Engineer: What surface does this minibinder cover?

Analyst: A patch made mostly of loops, with a few helical residues, on a bacterial protein annotated as a transcription elongation factor GreA/GreB C-terminal domain-containing protein. All structures and outcomes here are computed, and none is confirmed by experiment.

Engineer: The target sequence is MSRSFVKDADESVGERLPDIPLSEHPNYVTPHGNAQLRERLVALRERRDALRTATDTLLQQRELAEVERELKWLNARVGSAIEVDLAQQPRDRVAFGAVVTVDSDEGEARYRIVGEDEADVEHGRVSYVSPLAKALLGARVGEEVTWQRPAGDLSVEVVGIDYPSD

The binder starts as SKSKKYDVDVPMFVDDDDDDDDDDDEKKKVKVMIFIRPKGSKKATAFFFDEPLTKKEAEELKKELEEFLNQ

The two are predicted to dock like this:
């Protein structure tokens, strides 16, 4: 009953895993996000090196393959990252790096517009290419915008804009 | 002395739906974000352009900004 969920990738693909797709959007990142990507790269290289020293079992070989697949992707992301200087952002308009407070029929919410690799719905970070970020771009406090969602459009009002790098 | 000093990127971001509209895209005006990067740098400054632009206008804006910044 329980065997199929564990072995699919290893049994079907052998030692090579499919590459992780790379985004076609420009890789703009916040200063914090760029630092995080670079920290992830260092940590992942160390894990790869440790696994190469101890690749004695099939389980270790599988883990190494997964790490090397992710490392290929992460090298590409770090290599293409373009860090956005947030010091010059317009304080009265929503742009890259903004922390935006919105109000809607679903209540008040706070989002930060960040790079794709920094997106984290649970912490309110949205990719600059997301429908929400596109809807908010250029808005001023008091402006209403439409967030296009698969479940249906939502009208949101911008009630605050901050660029926290202080 | 005339080498390019800055790269300008004006990605077309739209607050529209999926890109299956076969109407004249040259007439759609969209909000654009402008990224200016010194050549060879992995750091950029991001700006918002005040007026929505068509795709063609955005491409011309990119060209004009590059000429201005690299003179």
């Amino acid at each position: 009953m329980s065997r199929s969920f564990v072995k699919d990738a290893d049994e079907s693909v052998g030692e090579r895993l499919p590459d992780i797709p790379l985004s076609e959007h420009p890789n703009y990142v916040t200063p914090h996000g760029n630092a995080q990507l670079r920290e992830r790269l260092v940590a992942l290289r160390e894990r790869r090196d440790a696994l190469r020293t101890a690749t004695d079992t099939l389980l270790q070989q599988r883990e190494l393959a997964e790490v090397e697949r992710e490392l290929k992707w992460l090298n590409a992301r770090v290599g293409s990252a373009i860090e956005v200087d947030l010091a010059q952002q317009p304080r009265d308009r929503v742009a890259f790096g903004a922390v935006v407070t919105v109000d809607s029929d679903e209540g008040e919410a706070r989002y930060r517009i960040v790079g794709e690799d920094e997106a984290d719905v649970e912490h309110g970070r949205v990719s600059y290419v997301s429908p929400l970020a596109k809807a908010l771009l250029g808005a001023r406090v008091g402006e209403e915008v439409t967030w296009q969602r698969p479940a249906g459009d939502l009208s949101v009002e911008v009630v605050g804009i901050d660029y926290p790098s202080d | 002395s005339k080498s390019k000093k800055y790269d300008v990127d004006v990605p077309m971001f739209v607050d529209d739906d999926d890109d299956d509209d076969d109407d004249d895209d040259e007439k759609k005006k969209v909000k654009v974000m402008i990224f200016i990067r010194p050549k060879g740098s992995k750091k950029a400054t991001a700006f918002f352009f005040d007026e929505p632009l068509t795709k063609k206008e955005a491409e011309e804006l990119k060209k004009e900004l590059e000429e201005f910044l690299n003179q």

The first round puts histidine in place of the binder's Phe13, isoleucine in place of Met33 and phenylalanine in place of Lys43. What do the original residues touch?

Analyst: On the target, Phe13 rests against Lys134, Met33 against Ala95, Phe96 and Leu137, and Lys43 against Glu83. Predicted affinity is lower, with no reliable placement for the variant. Branched isoleucine may fit that greasy patch less well than flexible methionine, though any of the changes could be responsible.

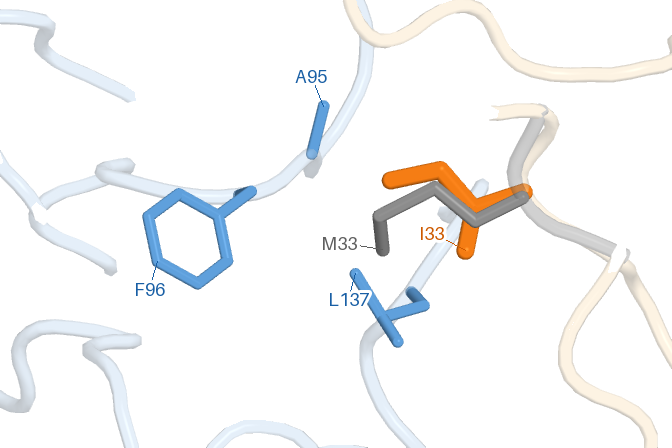
Isoleucine in place of Met33 near target Ala95, Phe96 and Leu137, with the old side chain gray, the new one orange and target residues blue. In every panel, a dashed line is a polar contact in that particular model; the text counts only contacts that most of the models share.

Engineer: What about tyrosine in place of Phe13, alanine in place of Val14 and proline in place of Ala44?

Analyst: Phe13 meets target Lys134, Val14 has no lasting contact, and Ala44 forms backbone hydrogen bonds with target Glu83 and Asp85. The variant underperforms in silico, and its position is uncertain. Proline lacks an amide hydrogen, so it could break that backbone pairing.

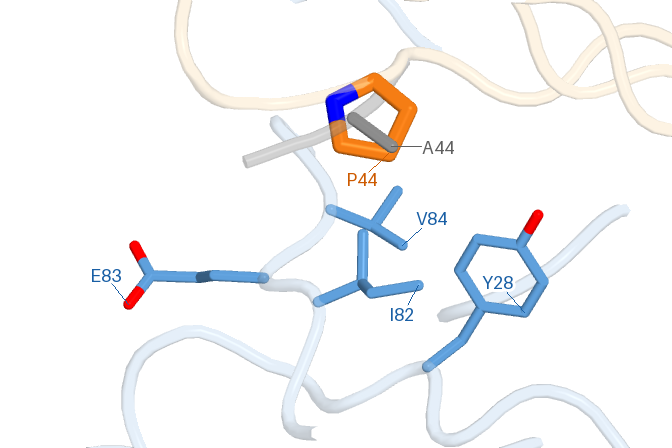
Proline in place of Ala44, with target Ile82, Glu83 and Val84.

Engineer: And glutamine in place of Phe35, with glutamate in place of Asp50?

Analyst: Phe35, on the binder's second strand, lies against target Tyr28 and Val84, while Asp50 forms a salt bridge with target Arg93. This pair is predicted to diminish binding sharply. No dependable complex emerges, but a polar amide seems a poor substitute for a ring on hydrophobic surface.

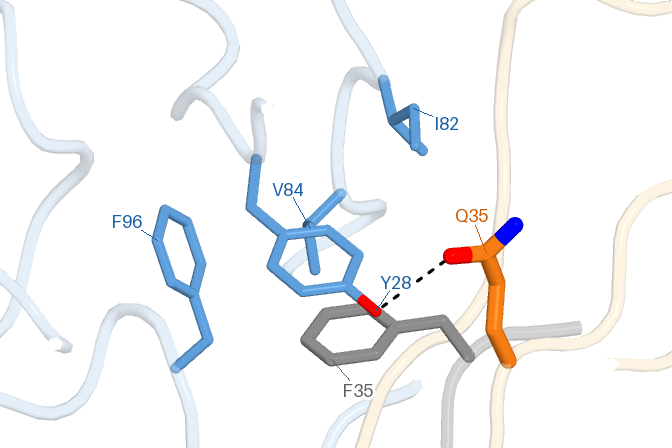
Glutamine in place of Phe35, with target Tyr28, Val84 and Phe96.

Engineer: Suppose lysine goes in place of Met33 and serine in place of Ala44?

Analyst: Met33 covers the target's hydrophobic patch around Phe96, and Ala44 pairs with its backbone. Expect greatly reduced affinity. The binder has no clear placement, perhaps because burying lysine's charge among nonpolar groups is costly.

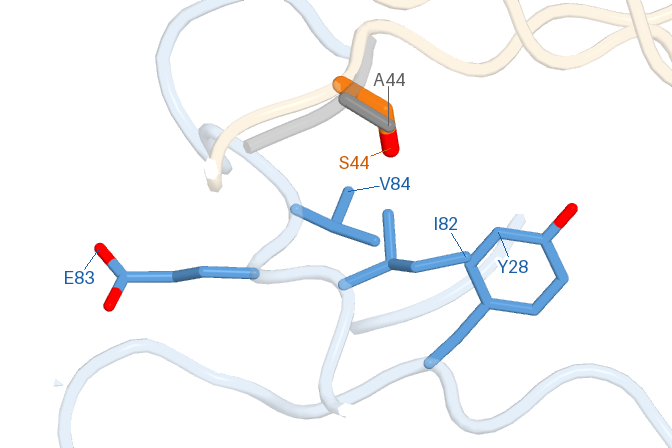
Serine in place of Ala44, with target Ile82, Glu83 and Val84.

Engineer: How about tyrosine in place of Phe48 and tryptophan in place of Phe49?

Analyst: Phe48, on the third strand, touches target Leu137 and Gly138; Phe49 has no regular partner. The pair is predicted to boost binding and enters the working design. Tyr48 keeps those contacts, adds target Pro90 and Arg93, and hydrogen-bonds to the arginine, although binder Lys43 loosens its contact with target Glu83. That extra reach may explain the gain, but Trp49 could help indirectly despite staying off the interface.

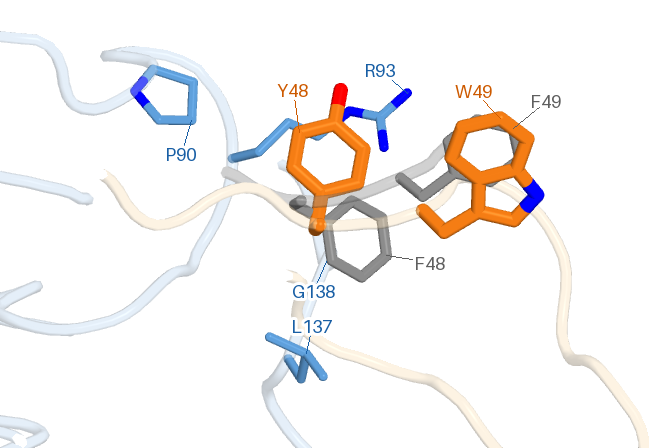
Tyrosine in place of Phe48 and tryptophan in place of Phe49, with target Pro90, Arg93, Leu137 and Gly138.

Engineer: From there, what about glycine in place of Asp17, threonine in place of Lys43 and methionine in place of Tyr48?

Analyst: Asp17 has no stable contact, Lys43 grazes target Ile82 and Glu83, and Tyr48 has the contacts just described. Predicted affinity is higher, so all three carry forward. Met48 gives up target Pro90 and Arg93 but touches Ala95, Leu137 and Gly138. Gly17 stays clear, and Thr43 only brushes the target. Binder Lys31 trades its nonpolar contact with target Leu137 for a hydrogen bond to the Lys134 backbone, and binder Ala46 gains one to target Gln89. A flexible side chain at 48 may let the binder settle differently.

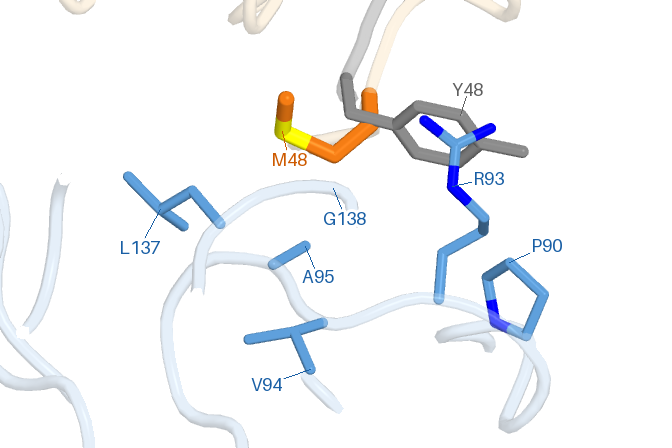
Methionine in place of Tyr48, with target Arg93, Ala95, Leu137 and Gly138.

Engineer: What happens with asparagine in place of Asp9, histidine in place of Arg37 and leucine in place of Thr43?

Analyst: Asp9 leans on target Tyr28 and hydrogen-bonds to it, Arg37 lies along target Ile82, and Thr43 skims Ile82, Glu83 and Asp85. The variant underperforms badly in silico, without a trustworthy pose. Neutral asparagine may accept the tyrosine's hydrogen bond more weakly than aspartate does.

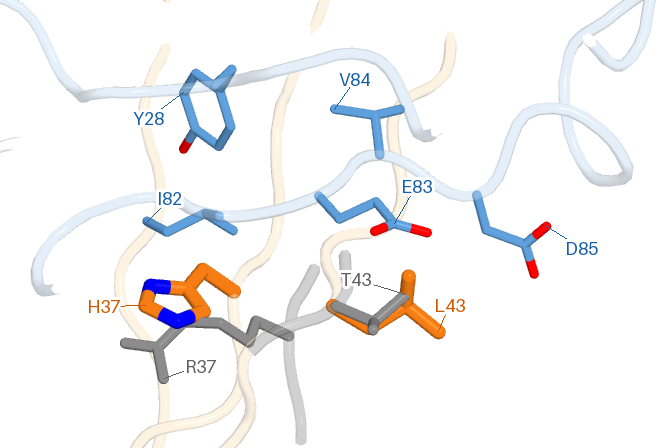
Leucine in place of Thr43 and histidine in place of Arg37, with target Tyr28, Ile82 and Glu83.

Engineer: Take tyrosine in place of Lys31, leucine in place of Thr43 and tyrosine in place of Ala44.

Analyst: Lys31 now hydrogen-bonds to the target backbone at Lys134, Ala135 and Leu137. Thr43 makes glancing contact, and Ala44 pairs with target Glu83 and Asp85. Predicted affinity is much lower, and the binding mode is unresolved. A lysine's amine can serve several carbonyls at once, which tyrosine probably cannot reproduce.

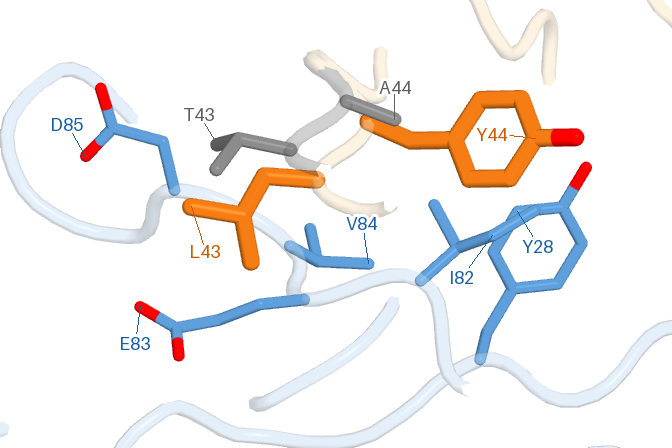
Tyrosine in place of Ala44 and leucine in place of Thr43, overlaid on the earlier design's pose beside target Glu83, Val84 and Asp85.

Engineer: And asparagine in place of Lys42, with aspartate in place of Met48?

Analyst: Lys42 pairs its backbone with target Glu83, though it sits near the like-charged target Arg38. Met48 covers target Ala95, Leu137 and Gly138. These changes are expected to reduce affinity severely. No firm pose results; a carboxylate on that nonpolar surface plausibly costs more than any relief from repulsion.

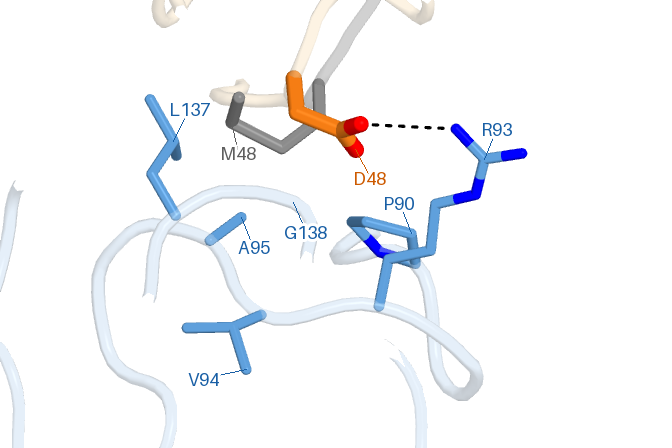
Aspartate in place of Met48, with target Ala95, Leu137 and Gly138.

Engineer: What of glutamine in place of Asp9 and serine in place of Ala46?

Analyst: Asp9 holds target Tyr28, and Ala46's backbone bonds to target Gln89. Predicted affinity falls a long way. Gln9 still hydrogen-bonds to Tyr28 but no longer nestles against it, and Ser46 still bonds to Gln89. Aspartate's charge and short reach may matter, though the contacts hardly explain so large a drop.

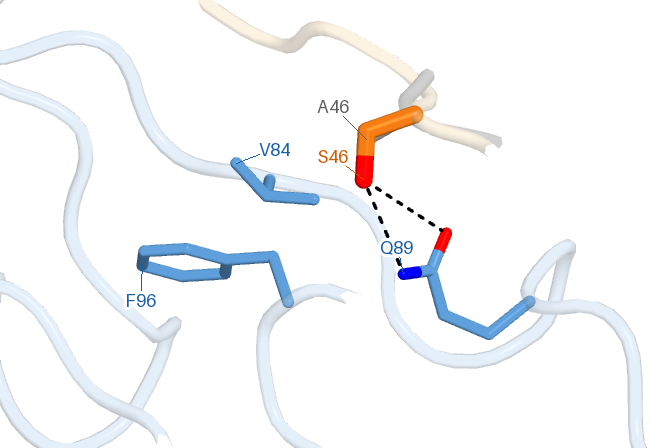
Serine in place of Ala46, with target Val84, Gln89 and Phe96.

Engineer: Consider methionine in place of Phe13, arginine in place of Lys31 and phenylalanine in place of Arg37.

Analyst: Phe13 now touches target Tyr128, Lys134 and Leu137, Lys31 bonds to the nearby target backbone, and Arg37 meets target Ile82. The set is predicted to diminish binding. Met13 loses steady contact, and Phe37 only grazes target Tyr28 and Ile82. Arg31 leaves the backbone bonds, touching target Gly138 and forming a salt bridge with Glu143 while approaching the positive Arg93. The new bridge apparently cannot repay those losses.

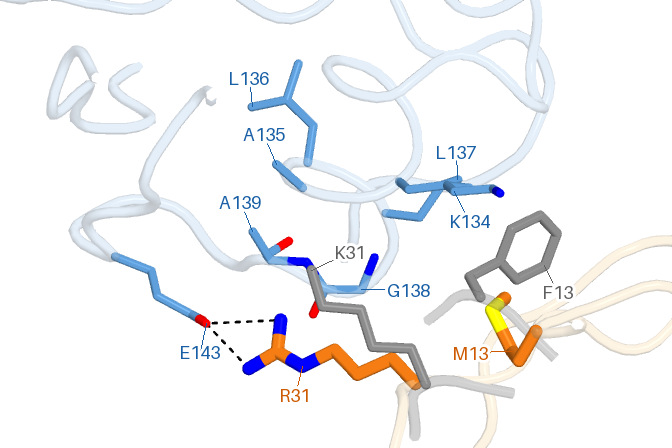
Arginine in place of Lys31 and methionine in place of Phe13, with target Lys134, Leu137, Gly138 and Glu143.

Engineer: How do isoleucine in place of Pro11, glutamate in place of Asp19 and valine in place of Ile34 fare?

Analyst: None of the original three touches the target consistently. The variant outperforms in silico and becomes the working design. Ile11, on the first strand, reaches target Pro26, Tyr28 and Tyr128, and binder Val14 gains a backbone hydrogen bond to target Lys134. Glu19 and Val34 stay off the interface, so new hydrophobic burial at 11 is the likeliest cause.

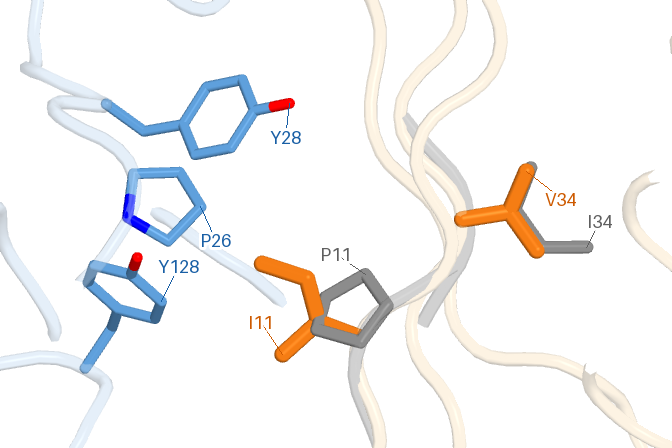
Isoleucine in place of Pro11 and valine in place of Ile34, with target Pro26, Tyr28 and Tyr128.

Engineer: Then glycine in place of Asp9, leucine in place of Ile11 and leucine in place of Ala44?

Analyst: Asp9 and Ile11 both meet target Tyr28, and Ala44 pairs with the target backbone. In silico, this underperforms by a wide margin and cannot be placed with confidence. Glycine removes the side chain that bonds to Tyr28, and leucine might crowd position 44.

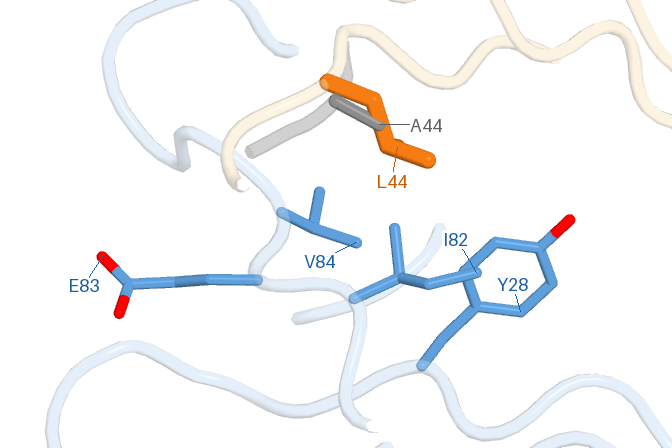
Leucine in place of Ala44, with target Ile82, Glu83 and Val84.

Engineer: What about methionine in place of Ile11, isoleucine in place of Phe35 and glycine in place of Ala46?

Analyst: Ile11 and Phe35 share target Tyr28, while Ala46 bonds to target Gln89. A steep loss of binding is predicted, with the arrangement left uncertain. Hydrophobicity alone may not suffice around Tyr28, and glycine could loosen the third strand.

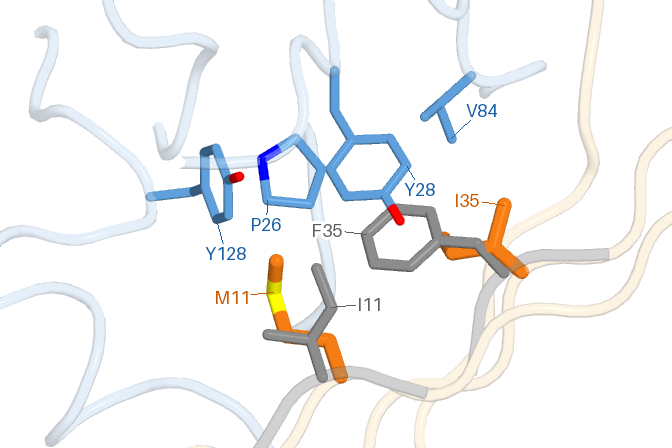
Methionine in place of Ile11 and isoleucine in place of Phe35, with target Pro26, Tyr28, Val84 and Tyr128.

Engineer: And phenylalanine in place of Met33, arginine in place of Lys42 and isoleucine in place of Met48?

Analyst: Both methionines touch target Ala95 and Leu137, and Lys42 bonds to the backbone of target Gly79 and Glu83. Predicted affinity is far lower. With no credible pose, I can only suggest that stiffer side chains fit less well than the methionines.

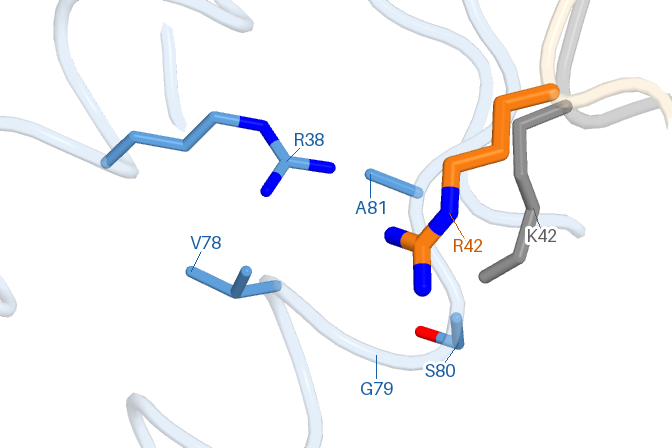
Arginine in place of Lys42, with target Arg38, Gly79 and Ala81.

Engineer: Take glutamate in place of Asp9, serine in place of Lys31 and glutamate in place of Asp50.

Analyst: The original residues engage target Tyr28, the backbone around Ala135, and Arg93, respectively. The combination is expected to reduce affinity heavily and yields no settled complex. Length may be the issue: serine could fall short, while the glutamates keep their charge but could overshoot.

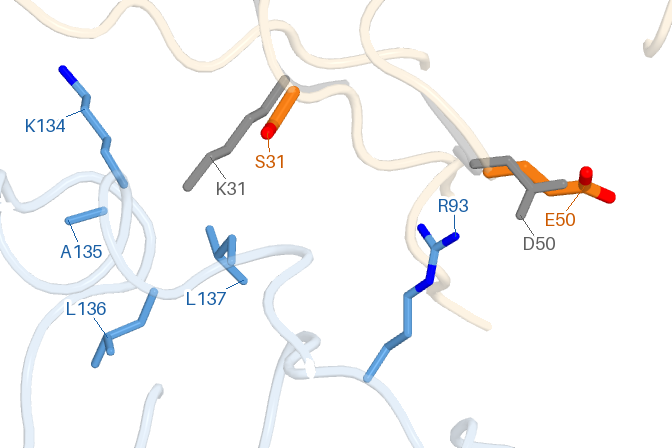
Serine in place of Lys31 and glutamate in place of Asp50, with target Arg93, Lys134, Ala135 and Leu137.

Engineer: What if glutamate in place of Asp9 comes with proline in place of Val14 and leucine in place of Phe35?

Analyst: Asp9 and Phe35 contact target Tyr28, and Val14's backbone bonds to target Lys134. This is predicted to diminish binding greatly, leaving the pose in doubt. Proline may disturb the loop, and leucine lacks the broad ring that seems to suit position 35.

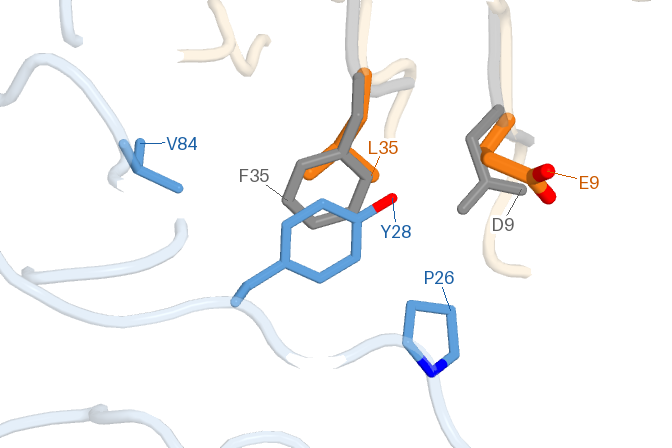
Leucine in place of Phe35 and glutamate in place of Asp9, with target Pro26, Tyr28 and Val84.

Engineer: How about methionine in place of Ile11, tryptophan in place of Met48 and leucine in place of Asp50?

Analyst: Ile11 sits among target Pro26, Tyr28 and Tyr128, Met48 against target Leu137, and Asp50 by target Arg93. The variant underperforms markedly in silico, with no convincing placement. Leucine cannot form the salt bridge, and tryptophan may be too large where phenylalanine and tyrosine fit.

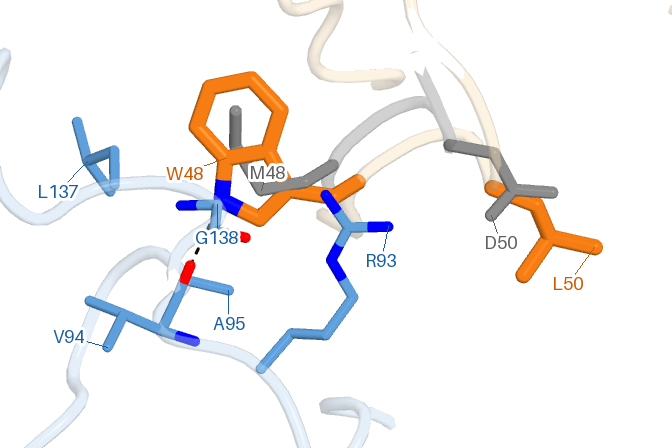
Tryptophan in place of Met48 and leucine in place of Asp50, with target Arg93, Ala95 and Leu137.

Engineer: And leucine in place of Phe13, isoleucine in place of Arg37 and serine in place of Ala46?

Analyst: Phe13 touches target Tyr128, Lys134 and Leu137, Arg37 meets target Ile82, and Ala46 bonds to target Gln89. These changes are expected to enhance affinity, and they are kept. Leu13 retains only Leu137, Ile37 stays on Ile82, and Ser46 brushes target Val84, Gln89 and Phe96. Binder Met33 shifts from target Ala95 and Phe96 to Tyr128, and Met48 gains a backbone bond to target Arg93. Compact hydrophobic side chains may allow a closer fit. Ser46 also appears in the unfavorable Gln9 variant, which casts more suspicion on that glutamine.

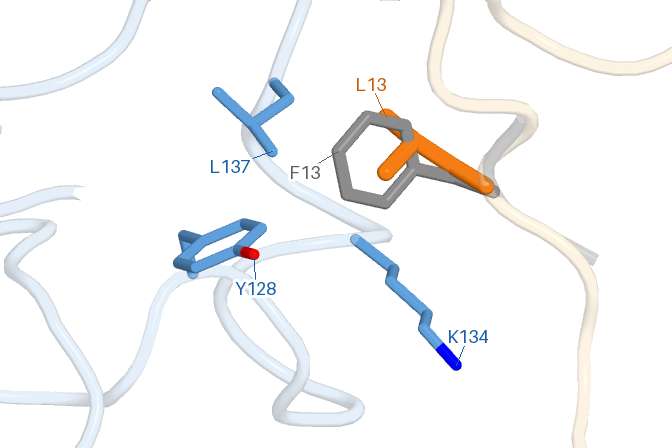
Leucine in place of Phe13, with target Tyr128, Lys134 and Leu137.

Engineer: Which design comes out best overall?

Analyst: That one, with a confidently modelled interface and much higher predicted affinity than the start. Its sequence is SKSKKYDVDVIMLVDDGDEDDDDDDEKKKVKVMVFIIPKGSKTATSFMWDEPLTKKEAEELKKELEEFLNQ

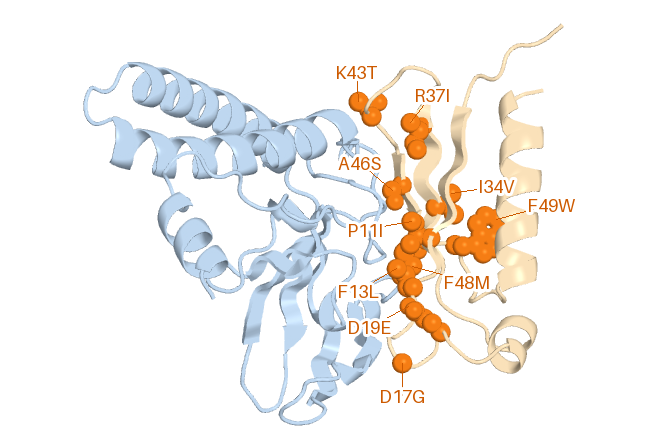
The final complex, with the target pale blue, the binder pale orange and side chains that differ from the start as orange spheres.

Engineer: So what does this target want from a binder?

Analyst: The predictions favor well-fitted hydrophobic side chains: Ile11 and Phe35 around target Tyr28, Leu13, Met33 and Met48 around target Leu137, and Ile37 on target Ile82. Around these, they favor Asp9 bonding to target Tyr28, Lys31 reaching the target backbone at Lys134, Ala135 and Leu137, and Asp50 pairing with target Arg93. Binder Lys42 and a small Ala44 supply backbone pairing along target Glu83 and Asp85, while Val14 and Asp16 engage target Lys134.

They disfavor charge at binder positions 33 and 48, losing the ring at 35, proline or bulk at 44, and even conservative replacements at 9, 11, 31 and 50. Every round combines changes, so each single-position preference remains an inference.